Client: The target is flavodoxin from an unclassified Psychrobacillus.

Target sequence: MKAIICYLSYSGNTEEIAELLQNQLENSEYQVEIYCIGIGVLPDLQLYDLVFLGTFTWDQGGIPDEMKDFLRDLGYRPENSYIFGSGDTQFGGDELFCGAVDKLVCYCNSSYQGLKIEQSPRGSQEKIVTKWLEGVLNHAKGKNIRTKKSKQINRNI

Starting binder: MSKFEKVKFEVDFINKKGEDVLAEVNGVKENGKYELGIYDIDKKTKEPIKPPIDFLDVEADDIEAVKAAIREEFGA

Folding the sequences together gives this model.
């Protein structure tokens, strides 16, 4: 099973979340690729069983322009993506906290809730990341169970 | 939760090439401002098709005004 984590990071916080996700996915026997958005060759996300998109949010709560450029360059909607991000309540309080995560979930028409981390995922927030990823894996498995059940031909006559 | 309203709707129009297009619009509304992602979709399957995603920011009073702005920007 293959996963890709595409992320934008400014202060390193979003990168720390990506690294924690990578470690936990590898412990679940995924091959994980990391793509720092804007650097190197644009990946084809359709080649992966799991797709993660990581963003940061600062004082305006908007999706960074680099993320919008990435989505344009893809040329398709990554609907099966799981959205995560870092924010800092000191730059806009609760109203603007991780607003880019919420907006990106809307833009991609993602079917799962985004992960929001204040600053670094260290400490008690590491458990939040772990629990979120467990939910992601169960959600993704639920889609595959529907497909496998329809192929599981029971009795013919 | 951020103080925005999620918006999702469809709009059809004739594009600048004279093609009949169905677009799915996903985005947010905050204080009369819409920040929108726009995807061309297949009318039967509702799955995204190429061409690429585009973005539009617009101030409008309601969804019908937003659709009019989309048609003005991307339509024939």
């Amino acid at each position: 099973m293959k996963a890709i984590i595409c992320y934008l990071s400014y202060s390193g916080n979003t990168e720390e979340i990506a690294e924690l996700l990578q470690n936990q996915l590898e412990n679940s026997e995924y091959q994980v690729e990391i793509y720092c958005i804007g650097i190197g060759v644009l990946p084809d996300l359709q080649l992966y069983d799991l797709v993660f998109l990581g963003t940061f949010t600062w004082d305006q709560g908007g999706i960074p322009d680099e993320m919008k450029d990435f989505l344009r360059d893809l040329g398709y909607r990554p609907e099966n993506s799981y959205i995560f991000g870092s924010g800092d309540t000191q730059f806009g309080g609760d109203e603007l906290f991780c607003g880019a995560v919420d907006k990106l979930v809307c833009y991609c028409n993602s079917s799962y809730q985004g992960l929001k981390i204040e600053q670094s995922p260290r400490g008690s927030q590491e458990k939040i990341v772990t629990k979120w990823l467990e939910g992601v894996l169960n959600h993704a498995k639920g889609k595959n169970i529907r497909t496998k059940k329809s192929k599981q031909i029971n009795r013919n006559i | 939760m951020s103080k925005f309203e999620k918006v999702k709707f469809e709009v059809d129009f004739i594009n600048k090439k004279g093609e009949d297009v169905l677009a799915e619009v996903n985005g947010v509304k905050e204080n009369g401002k819409y920040e929108l992602g726009i995807y061309d979709i297949d009318k039967k399957t509702k799955e995204p098709i190429k061409p690429p995603i585009d973005f539009l920011d617009v101030e409008a009073d309601d969804i019908e005004a937003v659709k009019a702005a989309i048609r003005e920007e991307f339509g024939a």

Consultant: All structures and binding effects here are computed predictions, not experimental findings.

Client: After Y39W and K50Y, does predicted binding go down?

Consultant: No, it stays about level, and the starting design remains the baseline. On binder strand 3, Tyr39 lies against target Arg77 and Tyr107. The larger Trp39 covers target Tyr76, Arg77 and Pro78 and hydrogen-bonds to the Tyr107 backbone. In a binder loop, Tyr50 rests on target Gly75, which Lys50 only grazes. The added contact brings no clear gain.

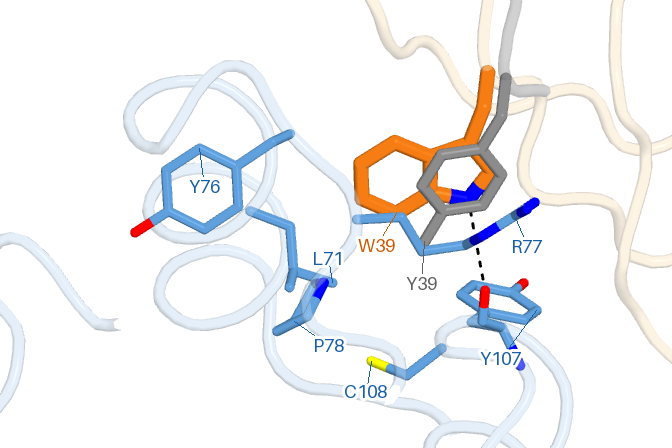
Y39W near target Tyr76, Arg77, Pro78 and Tyr107, with the old side chain gray, the new one orange and target residues blue. Throughout, dashed lines are the polar contacts of just the one model drawn; the discussion ignores those that don't recur across predictions.

Client: Do G37I, I53V and F55L weaken or strengthen binding?

Consultant: They strengthen it greatly in the prediction, and this candidate becomes the baseline. On binder strand 3, Gly37 hardly reaches target Tyr107, while Ile37 sets a hydrophobic side chain against both Leu71 and Tyr107. On strand 4, Leu55 keeps Phe55's contacts with target Lys68 and Arg72 but gives up Leu71 and Tyr107. Val53 keeps Ile53's contact with target Arg72 and adds Gly75. Ile37 plausibly fills the space Phe55 leaves, though no swap can be credited alone.

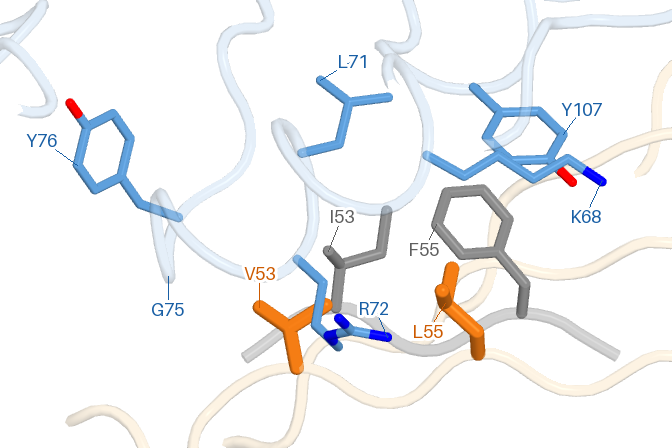
I53V and F55L near target Lys68, Leu71, Arg72, Gly75 and Tyr107.

Client: If we make S2R and F4W, do we lose affinity?

Consultant: Yes, predicted affinity falls, so the baseline stays. In the binder's opening loop, Ser2 hydrogen-bonds to the backbone of target Glu95, whereas Arg2 finds no lasting partner. Trp4 meets the same target residues as Phe4: Asp102, Lys103 and Cys106. Binder Glu30 also loses its salt bridge to Lys103. The bigger ring apparently does not make up for these losses.

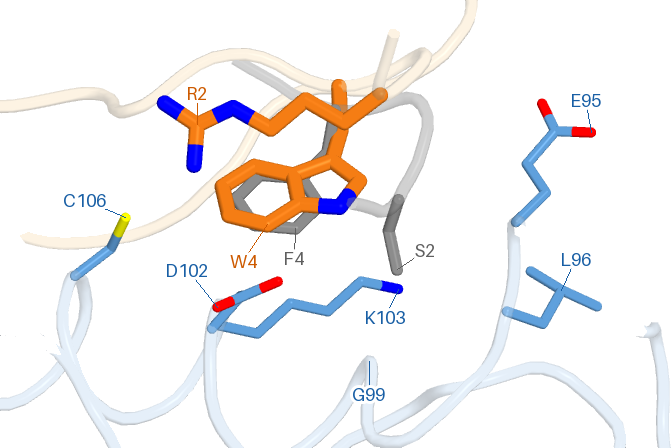
F4W and S2R near target Glu95, Asp102, Lys103 and Cys106.

Client: How would N26D and Y39L change the interaction?

Consultant: They are predicted to weaken it, and neither is kept. On binder strand 2, Asn26 hydrogen-bonds to target Arg77 and touches Tyr107. Asp26 forms a salt bridge with Arg77 but leaves Tyr107. Meanwhile, Leu39 scarcely reaches Arg77, where Tyr39 lies against both it and Tyr76. Losing that broad aromatic face may outweigh the new charge pair.

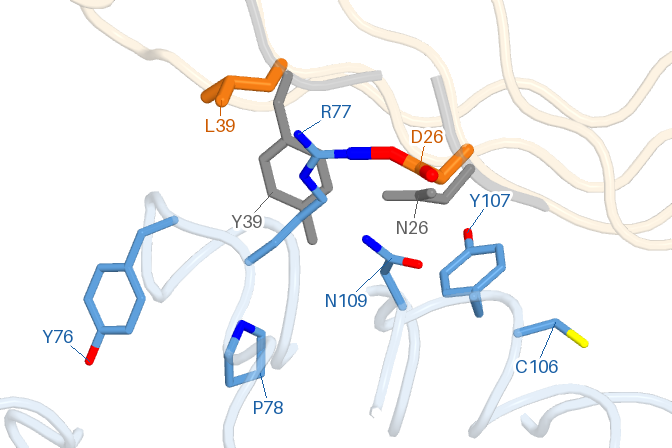
N26D and Y39L near target Tyr76, Arg77 and Tyr107.

Client: Any binding benefit from S2H and E35A?

Consultant: None. They are a large predicted liability, and the candidate is dropped. In the baseline, binder Ser2 bonds to the backbone of target Glu95, and Glu35 on strand 3 makes a backbone hydrogen bond to target Tyr107. Alanine removes an acid near the target's lysines and histidine adds bulk, but the binder cannot be placed reliably, so the cause is uncertain.

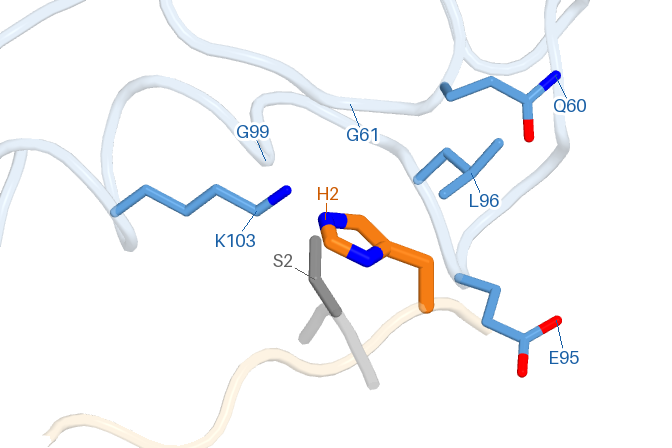
S2H, laid onto the earlier design's pose, near target Glu95, Leu96 and Lys103.

Client: Is it correct that the F4K and Y39Q candidate outperforms the baseline?

Consultant: Incorrect; its predicted binding is far worse, with no dependable bound arrangement, so the baseline holds. Binder Phe4 covers target Asp102, Lys103 and Cys106, and Tyr39 covers target Tyr76 and Arg77. Flexible polar side chains probably replace those rings poorly, and Lys4 could also repel Lys103.

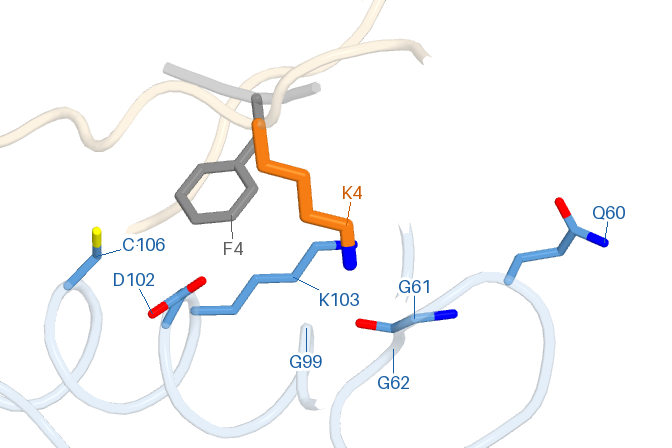
F4K, laid onto the earlier design's pose, near target Asp102, Lys103 and Cys106.

Client: With V28I and P51N, does binding go down?

Consultant: No, it is predicted to go up, making this the baseline. On binder strand 2, Val28 touches target Lys103 and Cys106, while Ile28 touches only Lys103. Loop residue Pro51 has no stable target contact, and Asn51 just brushes target Asp73, Leu74 and Gly75. Elsewhere, binder Asp57 gains a salt bridge to target Lys68, and Asn26 loses its hold on Arg77 and Tyr107. These mixed changes do not clearly explain the gain.

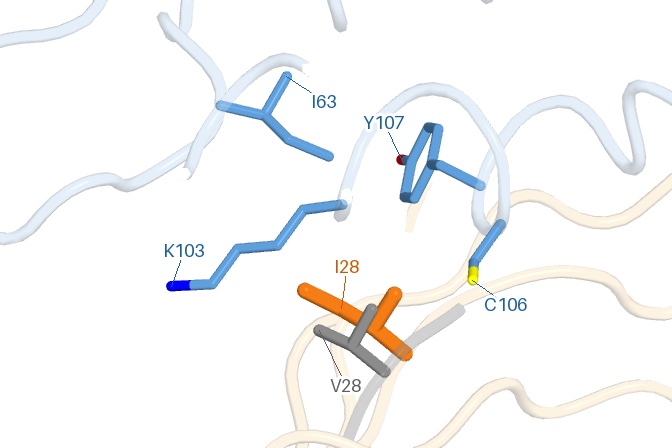
V28I near target Lys103, Cys106 and Tyr107.

Client: Do S2E and L36H weaken or strengthen binding?

Consultant: They weaken it sharply in the prediction, leaving no trustworthy placement, and are discarded. Binder Ser2 now only skims target Glu95 and Lys103, and Leu36 on strand 3 skims target Tyr107. Such light contacts explain little. Glu2 might repel Glu95, or His36 might unsettle the strand.

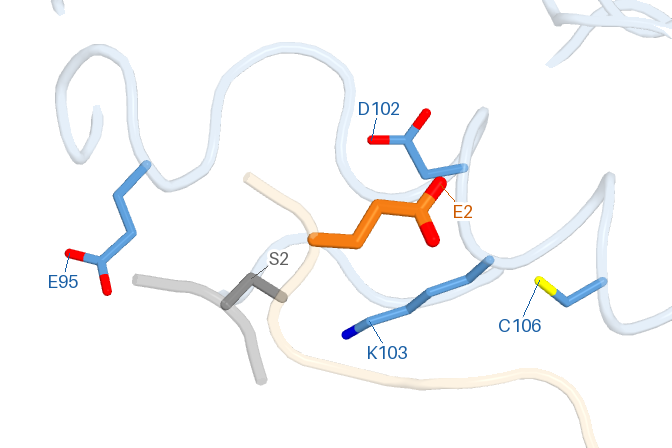
S2E, laid onto the earlier design's pose, near target Glu95, Asp102 and Lys103.

Client: If we make K6E and G27D, do we lose affinity?

Consultant: Yes, predicted affinity falls steeply and the docking becomes uncertain, so the baseline stays. On binder strand 1, Lys6 lies along target Cys106 and hydrogen-bonds to Asn109. Glutamate is shorter and reverses the charge. Gly27 on strand 2 sits at the edge of target Cys106 and Tyr107, where an aspartate may lack room.

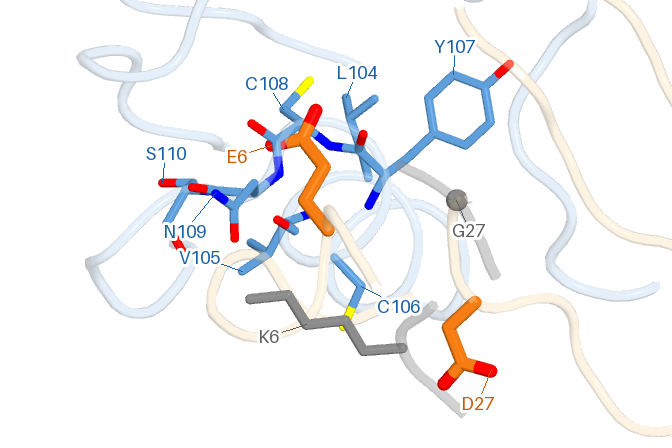
K6E and G27D, laid onto the earlier design's pose, near target Cys106, Tyr107 and Asn109.

Client: How would K6R and E35R change the interaction?

Consultant: They are expected to weaken it greatly, and neither is kept. No convincing complex emerges. Arg6 preserves the charge of binder Lys6 but may fit differently against target Cys106 and Asn109. Binder Glu35 forms a salt bridge with target Lys68 in this baseline, and arginine would plausibly turn that attraction into repulsion.

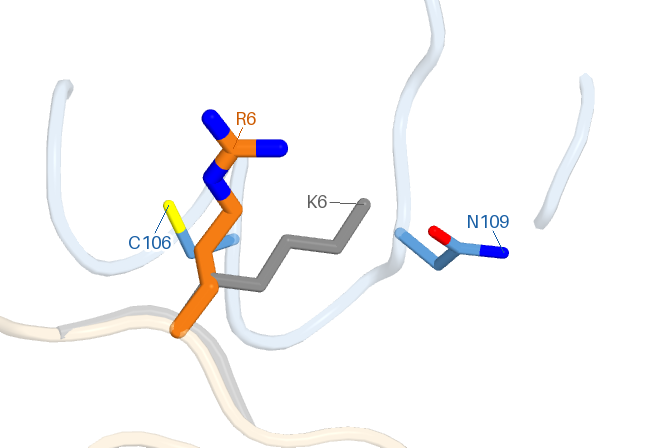
K6R, laid onto the earlier design's pose, near target Cys106 and Asn109.

Client: Any binding benefit from N26D and I41Y?

Consultant: Yes, a predicted benefit, and both enter the baseline. Binder Asn26 by now only brushes target Tyr107 and Asn109, whereas Asp26 forms a salt bridge with Arg77. On strand 3, Tyr41 grazes Arg77 much as Ile41 does. Binder Leu36 gains a backbone hydrogen bond to target Tyr107, although Lys8 comes close to the like-charged Arg77. Unlike the earlier N26D candidate, this one retains Tyr39, and Asn26 has less to lose. Either difference could matter, as could Tyr41.

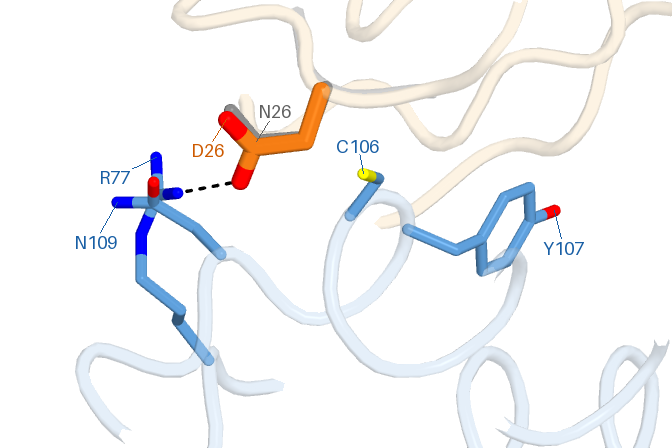
N26D near target Arg77, Tyr107 and Asn109.

Client: Is it correct that the F4R and V53P candidate outperforms the baseline?

Consultant: Incorrect; it underperforms badly in the prediction, with no reliable docking, and is set aside. Arg4 removes the binder's ring from target Asp102, Lys103 and Cys106, putting a positive charge there as Lys4 does. Binder Val53 rests against target Arg72 and Gly75, and proline, lacking a backbone NH, may distort its strand.

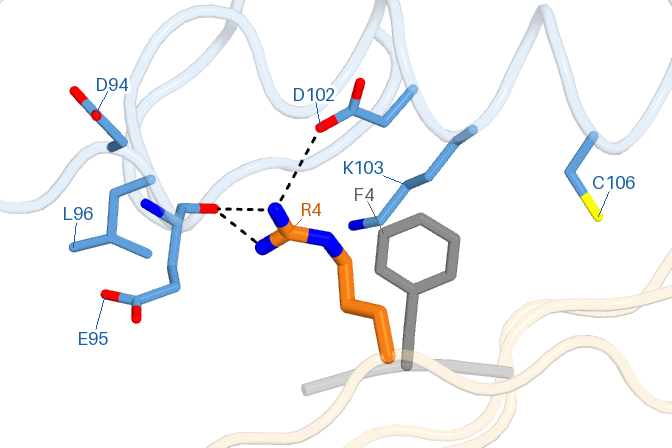
F4R near target Asp102, Lys103 and Cys106.

Client: After E35D and L55F, does binding go down?

Consultant: Yes, predicted binding drops a long way, so the baseline stands. The shorter binder Asp35 loses Glu35's salt bridge to target Lys68 and bonds to Tyr107 instead. Phe55 keeps Leu55's contacts with Lys68 and Arg72 and again reaches target Leu71 and Tyr107, perhaps crowding binder Ile37. Binder Phe4 and Glu30 both lose target Lys103, and Leu36 loses its backbone bond, suggesting a shifted fit.

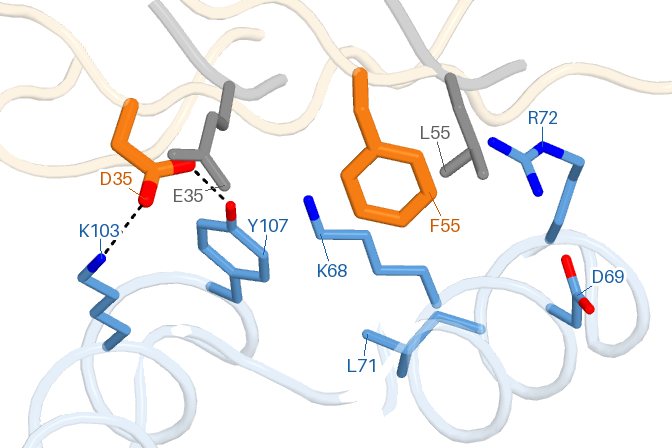
L55F and E35D near target Lys68, Leu71, Arg72 and Tyr107.

Client: Do K6P and K8R weaken or strengthen binding?

Consultant: They weaken modelled binding greatly and are not carried forward. Binder Pro6 still touches target Cys106 but loses Lys6's hydrogen bond to Asn109. Also on strand 1, Arg8 bonds to Asn109, where Lys8 sits near target Arg77. Binder Asp57 loses its salt bridge to target Lys68. These changes seem modest for such a drop, so proline may be disturbing the strand.

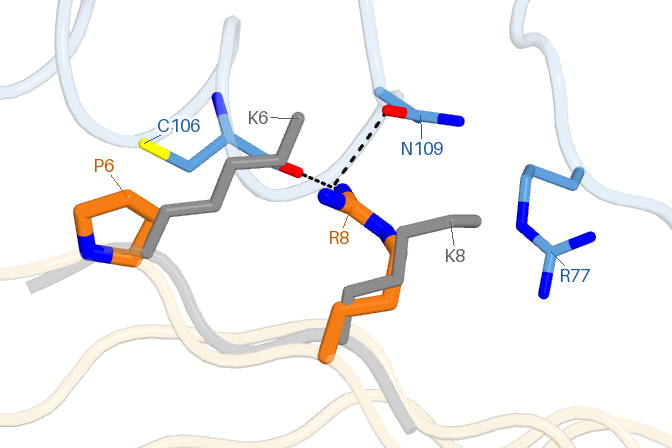
K8R and K6P near target Arg77, Cys106 and Asn109.

Client: If we make E35R and I37E, do we lose affinity?

Consultant: Yes, expected affinity falls heavily, no credible placement remains, and the baseline is unchanged. Arg35 again replaces the binder's acidic partner for target Lys68 with a like charge. Glu37 puts a charge where Ile37 meets target Leu71 and Tyr107, a hydrophobic patch where burying it would probably be costly.

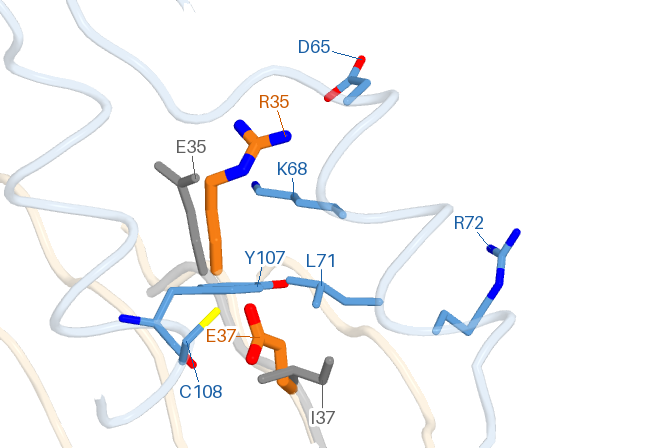
I37E and E35R, laid onto the earlier design's pose, near target Lys68, Leu71 and Tyr107.

Client: How would S2R and V53P change the interaction?

Consultant: They are predicted to weaken it, so neither is kept. Binder Arg2 loses Ser2's faint contacts with target Glu95, Leu96 and Lys103. Pro53 keeps Val53's contacts with target Arg72 and Gly75, but binder Leu36 loses its backbone bond to Tyr107. The binder still docks with Pro53, which hints that Arg4 is the larger problem in their earlier pairing.

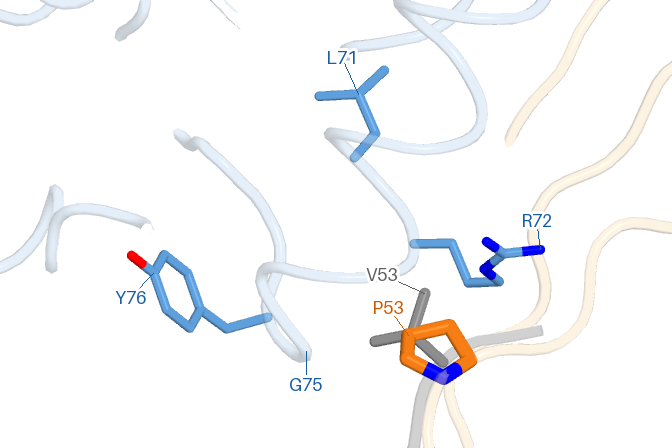
V53P near target Arg72 and Gly75.

Client: Which design comes out best overall?

Consultant: The baseline reached with N26D and I41Y, which also carries V28I, G37I, P51N, I53V and F55L. It is predicted to bind far better than the start, with a confidently modelled interface.

Final binder: MSKFEKVKFEVDFINKKGEDVLAEVDGIKENGKYELIIYDYDKKTKEPIKNPVDLLDVEADDIEAVKAAIREEFGA

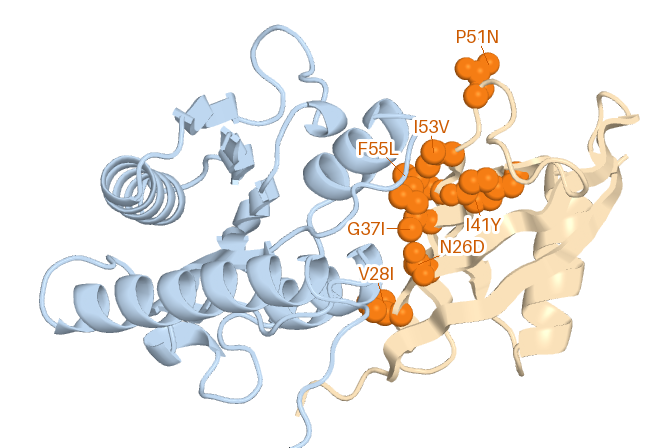
The whole final complex, with the target pale blue, the binder pale orange and side chains that differ from the start as orange spheres.

Client: What does this target want from a binder?

Consultant: The predictions favor hydrophobic side chains against its helices: binder Ile37 on target Leu71 and Tyr107, Leu55 and Val53 along Arg72, and Ile28 on Lys103. They favor aromatic rings at binder position 4, over target Asp102, Lys103 and Cys106, and at 39, over Tyr76 and Arg77. Around these, acids suit the target's positive charges: binder Glu24 and Asp26 for Arg77, Glu30 for Lys103, and Glu35 and Asp57 for Lys68. Binder Lys6 adds a hydrogen bond to target Asn109.

They disfavor positive charge at binder positions 4 and 35, a shorter side chain at 35, acids at 27 and 37, larger residues at 2, and proline in the contacting strands. Because the swaps all come in combinations, each single-position preference remains an inference.